Mutating a minibinder against a cyanobacterial-group four-helix bundle

The target was a four-helix bundle protein from the Cyanobacteriota/Melainabacteria group, possibly one domain of a longer chain. The site was a helical surface of leucines and charged residues, together with the nearby N-terminal segment. The binder was a 90-residue helical miniprotein.

Target sequence: MKFKDISIPGYQNEDIRKTEKSDTQSRKSDKKEPIVPRHERLWVWRKAHELMILIYNLCKKLPKQEYYRLIDQIQRSSKSVADNIAEGNSSYYFNNKIKSYYVSRKEAGETQGHIREMENKRYINSDLSEAMISEYEEVMRGINGLINKVCQLRDLYNSKGSKRT

Starting binder: DDDDDDDFDSILFTAFRFLRIFVVLLADSSDSDDDDLRRKYFRIYRSFRRYVDDVRRDDSSSSRDGRKKLIRAGRKLAIDAAAFLSKKRR

Co-folded model of the target and the binder:
């Protein structure tokens, strides 16, 4: 297993472990944990969500002429990245999960294009643009890990004589 | 090996935290606000970004010692960044 594969699958597999402490079946001695939606345990969802908020903050400095243009476009696409990760995580059928994750990855690429447009219109400098584009590269790596995990689970599930596509 | 993967993921999120703080400071300041604090947050982020890129570039031909040296450098960056953040809270 290559280093990048270990990072991505392990990170997605740790969604339970990162948000769930070393929990036993009994929780009598533990402090009450807040209820956290299942997709919020995914680091890739959290990064996509935080990138959406980061973009919202950047858009505060953009001129109002962009309100129904670049601002609307980038806020829609960046929200869609997080929303489709949550949708994929909540889907029952493996193929529906994969479809939602592919949509999320596509929207991440579109958001990178909007970030470049911010740079080219001189709303942000090239250093910040490259940083945000690189962070969306990390998100796309995480989405690829989710897709690979679902494919592996689908293959394992089908090899046990179950039909759950 | 799992400990090394956890360390790398933790470093990635620590780096991202500095970018988030930089953008919040940028968004809340005037257009001409160019303070040293904001620039330091971005510089720290860039150091983490460079470390991540170095680790990934070295993946196909890295020695075990070279990889461990990179991970130690990343841990040092995280410790220094945490100390910096602790000072700013005072």
């Amino acid at each position: 297993m290559k280093f990048k594969d270990i990072s991505i699958p392990g990170y997605q597999n740790e969604d339970i472990r990162k948000t769930e402490k070393s929990d036993t079946q009994s929780r009598k001695s533990d402090k009450k944990e807040p209820i956290v939606p299942r997709h919020e345990r995914l680091w890739v969802w959290r990064k996509a969500h935080e990138l959406m908020i980061l973009i919202y903050n950047l858009c505060k400095k953009l001129p109002k002429q962009e309100y129904y243009r670049l601002i609307d476009q980038i806020q829609r696409s960046s929200k869609s990245v997080a929303d489709n990760i949550a949708e994929g995580n909540s889907s029952y059928y493996f193929n529906n999960k994969i479809k939602s994750y592919y949509v999320s990855r596509k929207e991440a690429g579109e958001t990178q294009g909007h970030i470049r447009e911010m740079e080219n219109k001189r709303y942000i400098n090239s250093d910040l643009s490259e940083a945000m584009i690189s962070e969306y590269e990390e998100v796309m790596r995480g989405i690829n890990g989710l897709i690979n995990k679902v494919c592996q689970l689908r293959d394992l599930y089908n090899s046990k004589g179950s039909k759950r596509t | 090996d799992d400990d090394d993967d956890d360390d790398f993921d933790s470093i990635l999120f620590t780096a991202f935290r500095f970018l988030r703080i930089f953008v919040v400071l940028l968004a809340d300041s005037s257009d001409s606000d160019d303070d040293d604090l904001r620039r330091k947050y971005f510089r720290i982020y860039r150091s983490f970004r460079r470390y991540v890129d170095d680790v990934r570039r070295d993946d196909s031909s890295s020695s075990r010692d070279g990889r461990k040296k990179l991970i130690r450098a990343g841990r040092k960056l995280a410790i220094d960044a945490a100390a910096f953040l602790s000072k700013k809270r005072r």

Structures and mutation effects alike came from computational prediction, and nothing was measured. Each variant was built on the running best and compared with it. Mutations always refer to the binder.

The first variant, R49N, replaced a second-helix arginine that lay against target S134 and formed salt bridges with E135 and E138. Predicted affinity was far lower, and no reliable binding mode emerged. Short, neutral asparagine probably could not replace a long cation between those acidic residues.

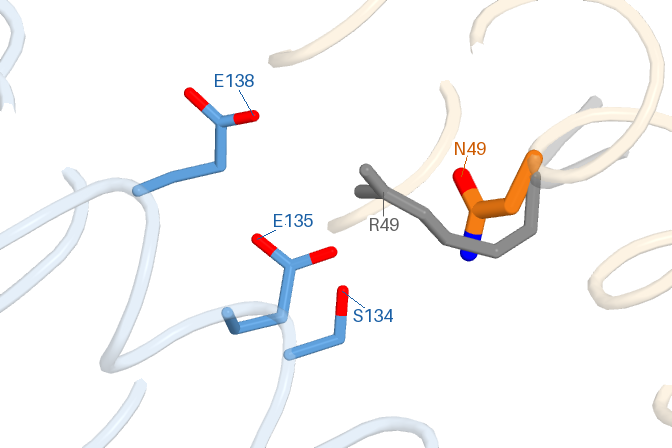
R49N near target S134, E135 and E138, with the old side chain gray, the new one orange and target residues blue. Throughout, dashed lines are the polar contacts of just the one model drawn; some don't hold up in repeat predictions, and the text doesn't count them.

D9W changed a first-helix aspartate that had no steady target contact. The calculation strongly disfavored it and left the binder's placement uncertain. Lost contacts could not explain this, though tryptophan may have crowded the target's N-terminal segment.

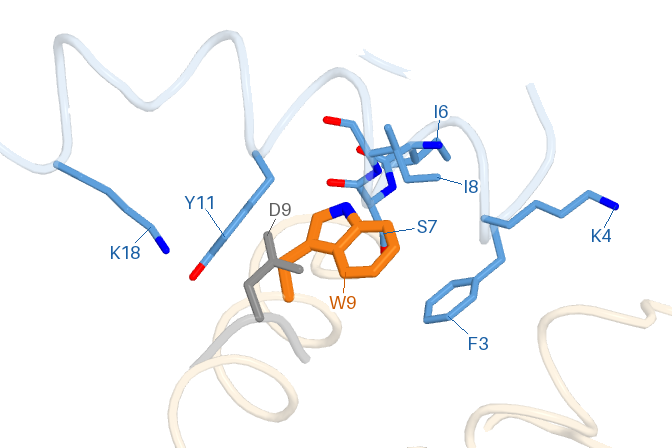
D9W overlaid on the earlier pose, near target F3, K4, I6 and Y11.

Next came F42H with R49E. Binder F42 rested on target D127, L128 and A131, while R49 paired with E135 and E138. This was a much poorer predicted binder, with no dependable pose. Glutamate would face like charges and histidine would offer less hydrophobic surface, so either could have contributed.

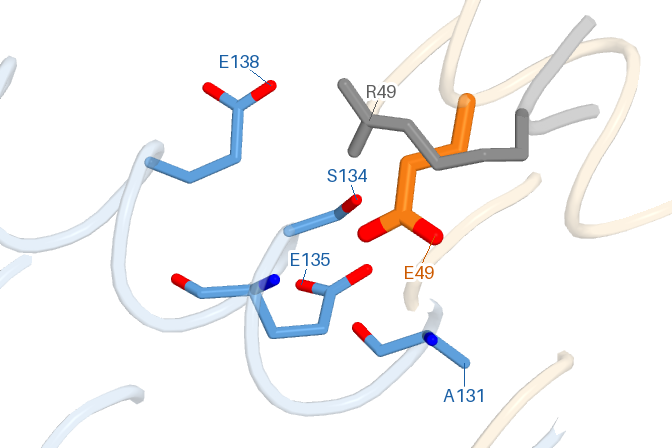
R49E overlaid on the earlier pose, near target S134, E135 and E138.

F13L, L26M and Y45F were tried together. Binder F13 touched target Y11, W43 and K47, L26 made a backbone hydrogen bond to K61, and Y45 hydrogen-bonded to E135 and the A131 backbone. Predicted affinity fell sharply, and the complex could not be modelled with confidence. Losing the tyrosine hydroxyl or the ring at 13 was a plausible cause, but neither was isolated.

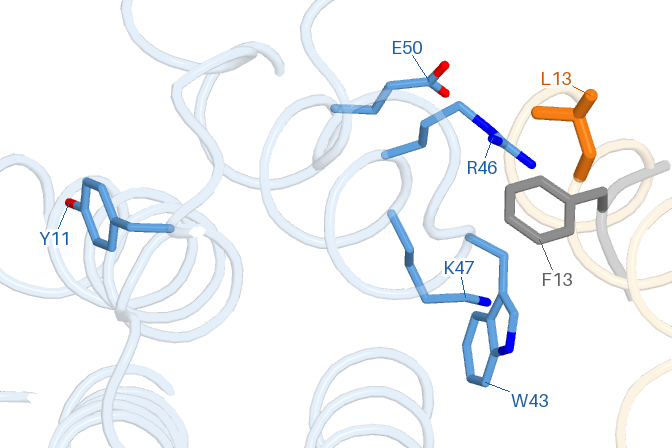
F13L near target Y11, W43 and K47.

F22W enlarged a ring that contacted target L128, and D59K reversed a loop charge with no steady partner. The pair was disfavored by the calculation, and the binding mode became uncertain. Tryptophan may have fitted poorly beside L128, although the charge change could also have mattered.

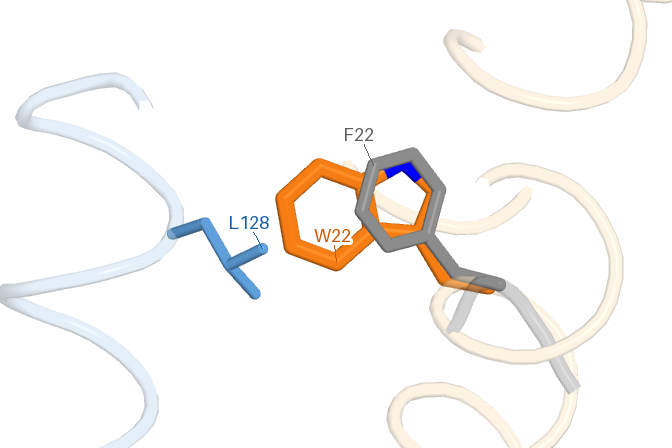
F22W overlaid on the earlier pose, beside target L128.

Another variant combined D9L, Y45R and R56M. Binder D9 had no regular partner, Y45 bonded to target A131 and E135, and R56 paired with E138 while lying near the like-charged R141. Predicted affinity was much lower, without a trustworthy pose. Giving up both the tyrosine and a salt bridge may have been costly, as may a hydrophobic side chain at 9.

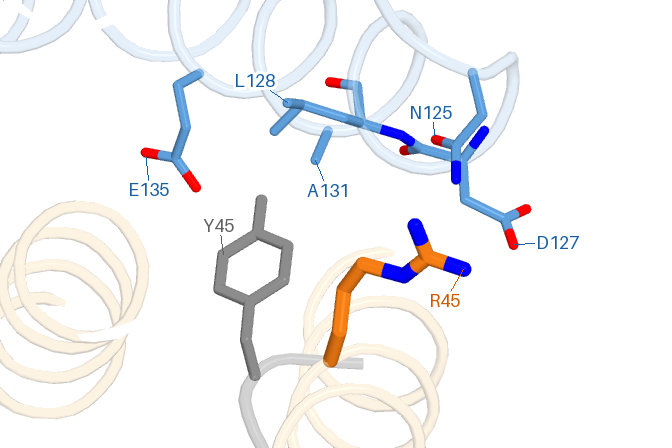
Y45R overlaid on the earlier pose, near target A131 and E135.

V23A, V24S and F42R followed. Binder V23 sat against target L54 and L58, V24 grazed N57, and F42 covered D127, L128 and A131. The calculation heavily disfavored the set and found no convincing arrangement. A likely reason was reduced hydrophobic cover for the target's leucines, with the blame impossible to divide.

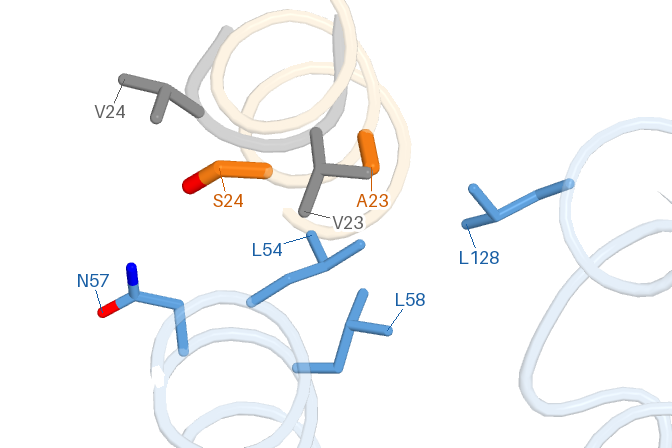
V23A and V24S near target L54, N57 and L58.

L19N and L26H altered a leucine touching target L54 and A131 and the leucine whose backbone bonded to K61. The result was a far poorer predicted binder whose position was unresolved. Backbone bonding need not depend on the side chain, so a polar amide in the nonpolar contact at 19 seemed the likelier problem.

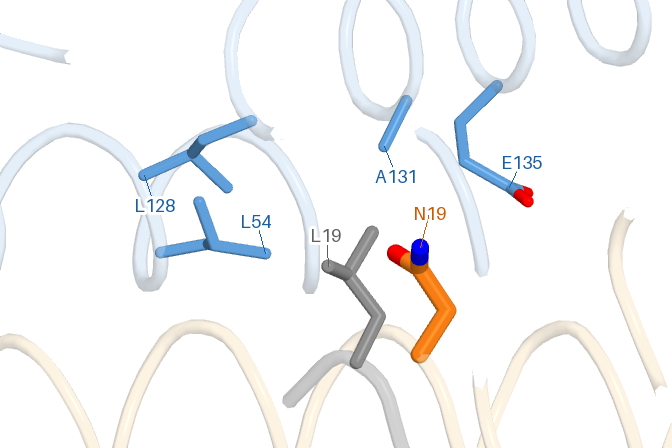
L19N overlaid on the earlier pose, near target L54 and A131.

D5A removed a loop charge with no steady contact, and V24T changed the valine that brushed target N57. Predicted affinity was higher, and both mutations entered the running best. Neither new residue touched the target consistently, so the contacts did not explain the gain.

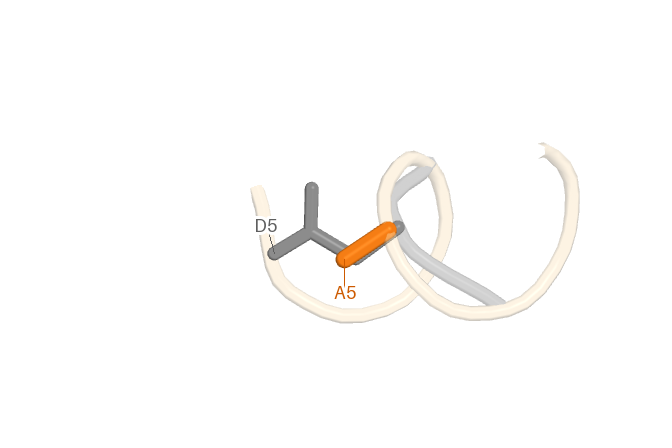
D5A with the old binder overlaid on the new pose, and no target residue close enough to draw.

D9G, R20I and D80Y were then introduced together. Binder R20 lay against target E50 and L54 and made a salt bridge with E50, whereas D9 and third-helix D80 had no steady partners. The calculation strongly favored this variant, which became the running best. I20 contacted L54, while G9 and Y80 made no lasting contact. The pose shifted, bringing binder F13 onto target R46 and K47 and binder T14 onto F3. Binder L12, F16 and F22 lost contact with E138, L54 and L128, respectively. Isoleucine may have suited the leucine surface, and glycine may have left room that tryptophan and leucine at 9 had not, but no single mutation could be credited.

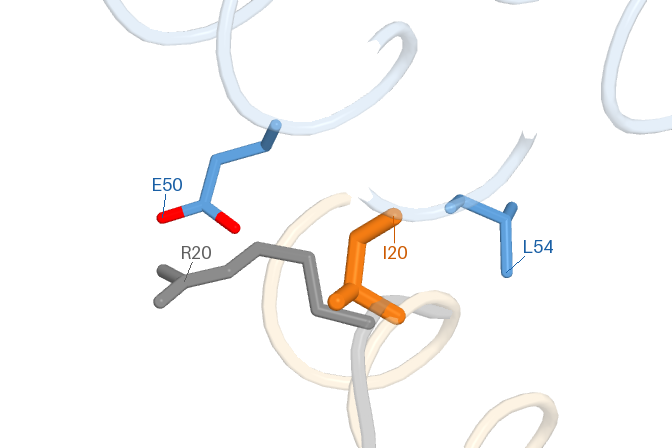
R20I near target E50 and L54.

L19Q changed only the leucine that now lay against target A131 and E135. Predicted affinity dropped steeply, and no pose was well supported. Together with the earlier asparagine variant, this suggested that the position needed a nonpolar side chain.

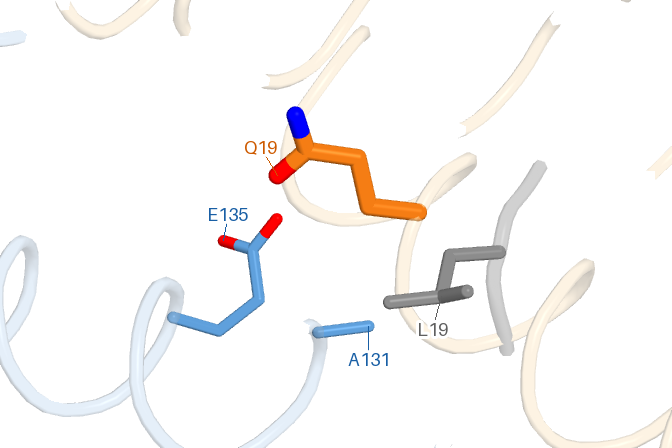
L19Q overlaid on the earlier pose, near target A131 and E135.

F16V shrank a ring that contacted target K47, E50, L51 and E135. It was a much poorer predicted binder, with no clear placement. Valine probably could not fill the space between L51 and the aliphatic stems of the charged residues as phenylalanine had.

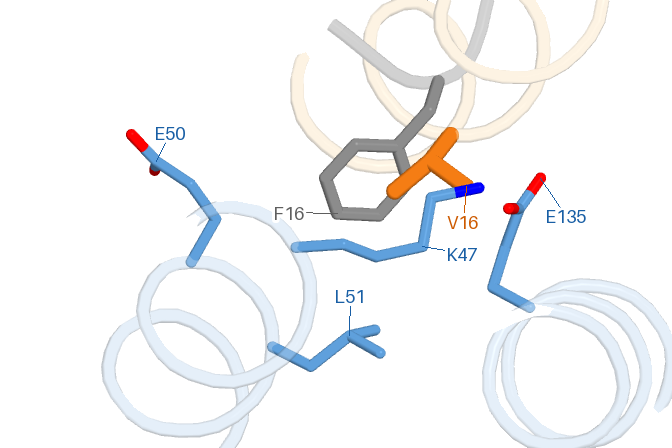
F16V overlaid on the earlier pose, near target K47, E50, L51 and E135.

A27I enlarged an alanine that only just reached target K61. This was a better predicted binder and took over as the running best. Isoleucine nestled against N57, L58 and K61, apparently filling space that alanine had left open at the end of the leucine patch.

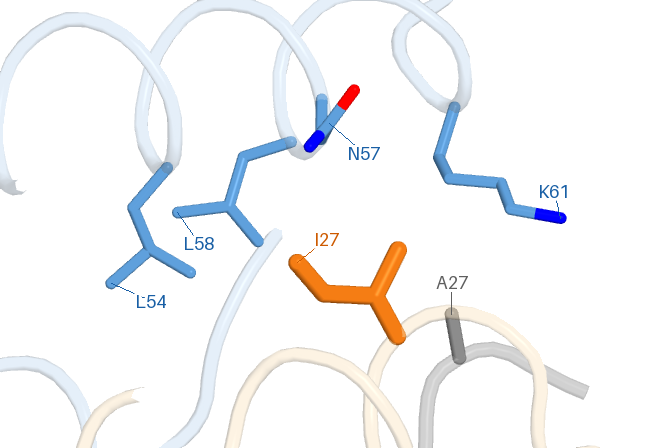
A27I near target N57, L58 and K61.

R17Y replaced an arginine that lay against target N13 and hydrogen-bonded to it and to the Q12 backbone. The calculation disfavored it by a wide margin. Tyrosine merely skimmed F3, and the pose moved. Binder V23 gained target L58, but binder I11 and T14 left F3 and binder F13 left W43. The arginine's hydrogen bonds had probably helped hold the N-terminal segment against the binder.

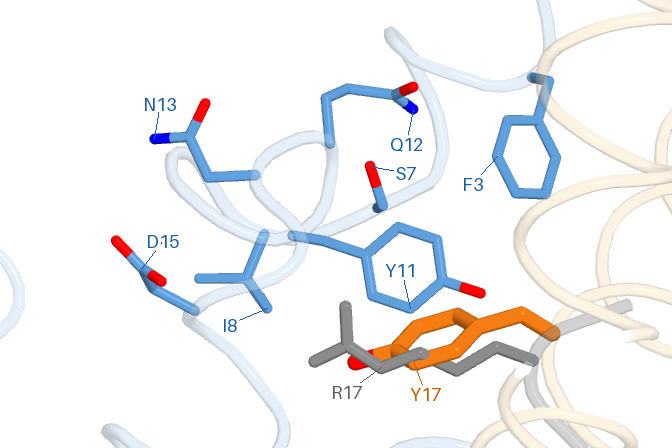
R17Y near target F3, Q12 and N13.

I44A, D53N and R67K changed second- and third-helix positions that had no steady target contact. Predicted affinity was essentially unchanged, so the running best was retained. The replacements also stayed clear of the target, consistent with these changes being tolerated outside the interface.

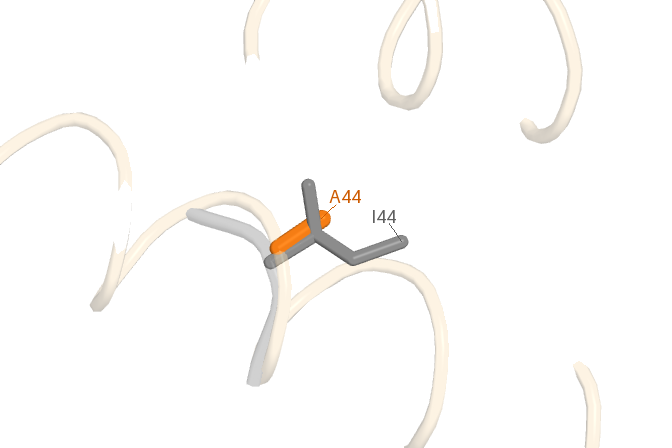
I44A, with no target residue close enough to draw.

F16W, I21A and R38Y made up the next variant. Binder F16 sat among target K47, E50, L51 and E135, I21 touched I8 and Y11, and R38 lay against N125 and paired with D127. Predicted affinity was far lower. W16 contacted L51, L54 and E135, A21 had no steady partner, and Y38 only brushed L128. The shifted pose gained a few interactions, including a salt bridge from binder R49 to target E135, but binder I11 and T14 again left F3, and F13 left W43. Tryptophan may have been too large where valine was too small, though the other losses could equally explain the result.

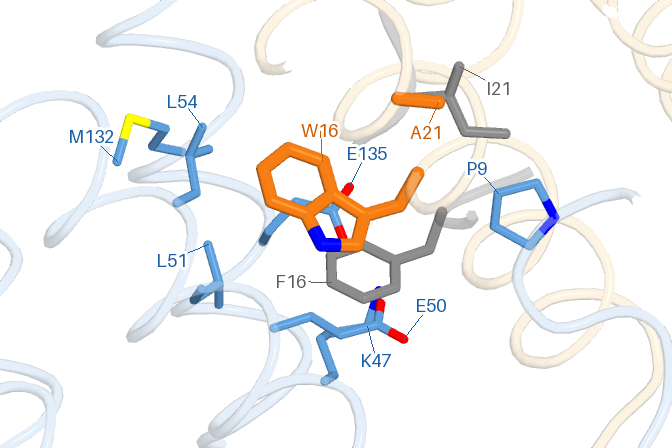
F16W and I21A near target P9, L51, L54 and E135.

The best design overall carried D5A, D9G, R20I, V24T, A27I and D80Y. It was a far better predicted binder than the start, with a confidently modelled interface.

Final binder: DDDDADDFGSILFTAFRFLIIFVTLLIDSSDSDDDDLRRKYFRIYRSFRRYVDDVRRDDSSSSRDGRKKLIRAGRKLAIYAAAFLSKKRR

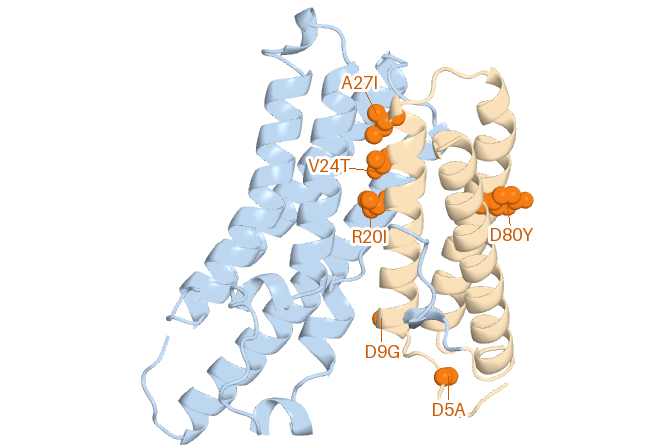
The final complex, with the target pale blue, the binder pale orange and side chains changed from the start as orange spheres.

The predictions favored a hydrophobic first helix along the target's leucine-rich surface. Single mutations supported phenylalanine at binder 16 against target L51, leucine at 19 against A131, and isoleucine at 27 against L58. Binder I20 and V23 on target L54, F13 on W43 and F42 on L128 extended this surface, although they were tested only in combinations.

Around it, the calculation favored arginine at binder 49 for target E138 and at 17 for Q12 and N13. The final model also used binder Y45's hydrogen bonds to A131 and E135, and salt bridges from R38 and R46 to D127 and from R56 to E138. Binder I11, T14, F18 and I21 held the target's N-terminal hydrophobic residues, notably F3 and I8.

The predictions argued against polar residues at binder 19, shrinking the ring at 16, bulk at 9, and trading away the arginines at 17 and 49. Enlarging a side chain was favored on its own at 27, where there seemed to be a gap to fill.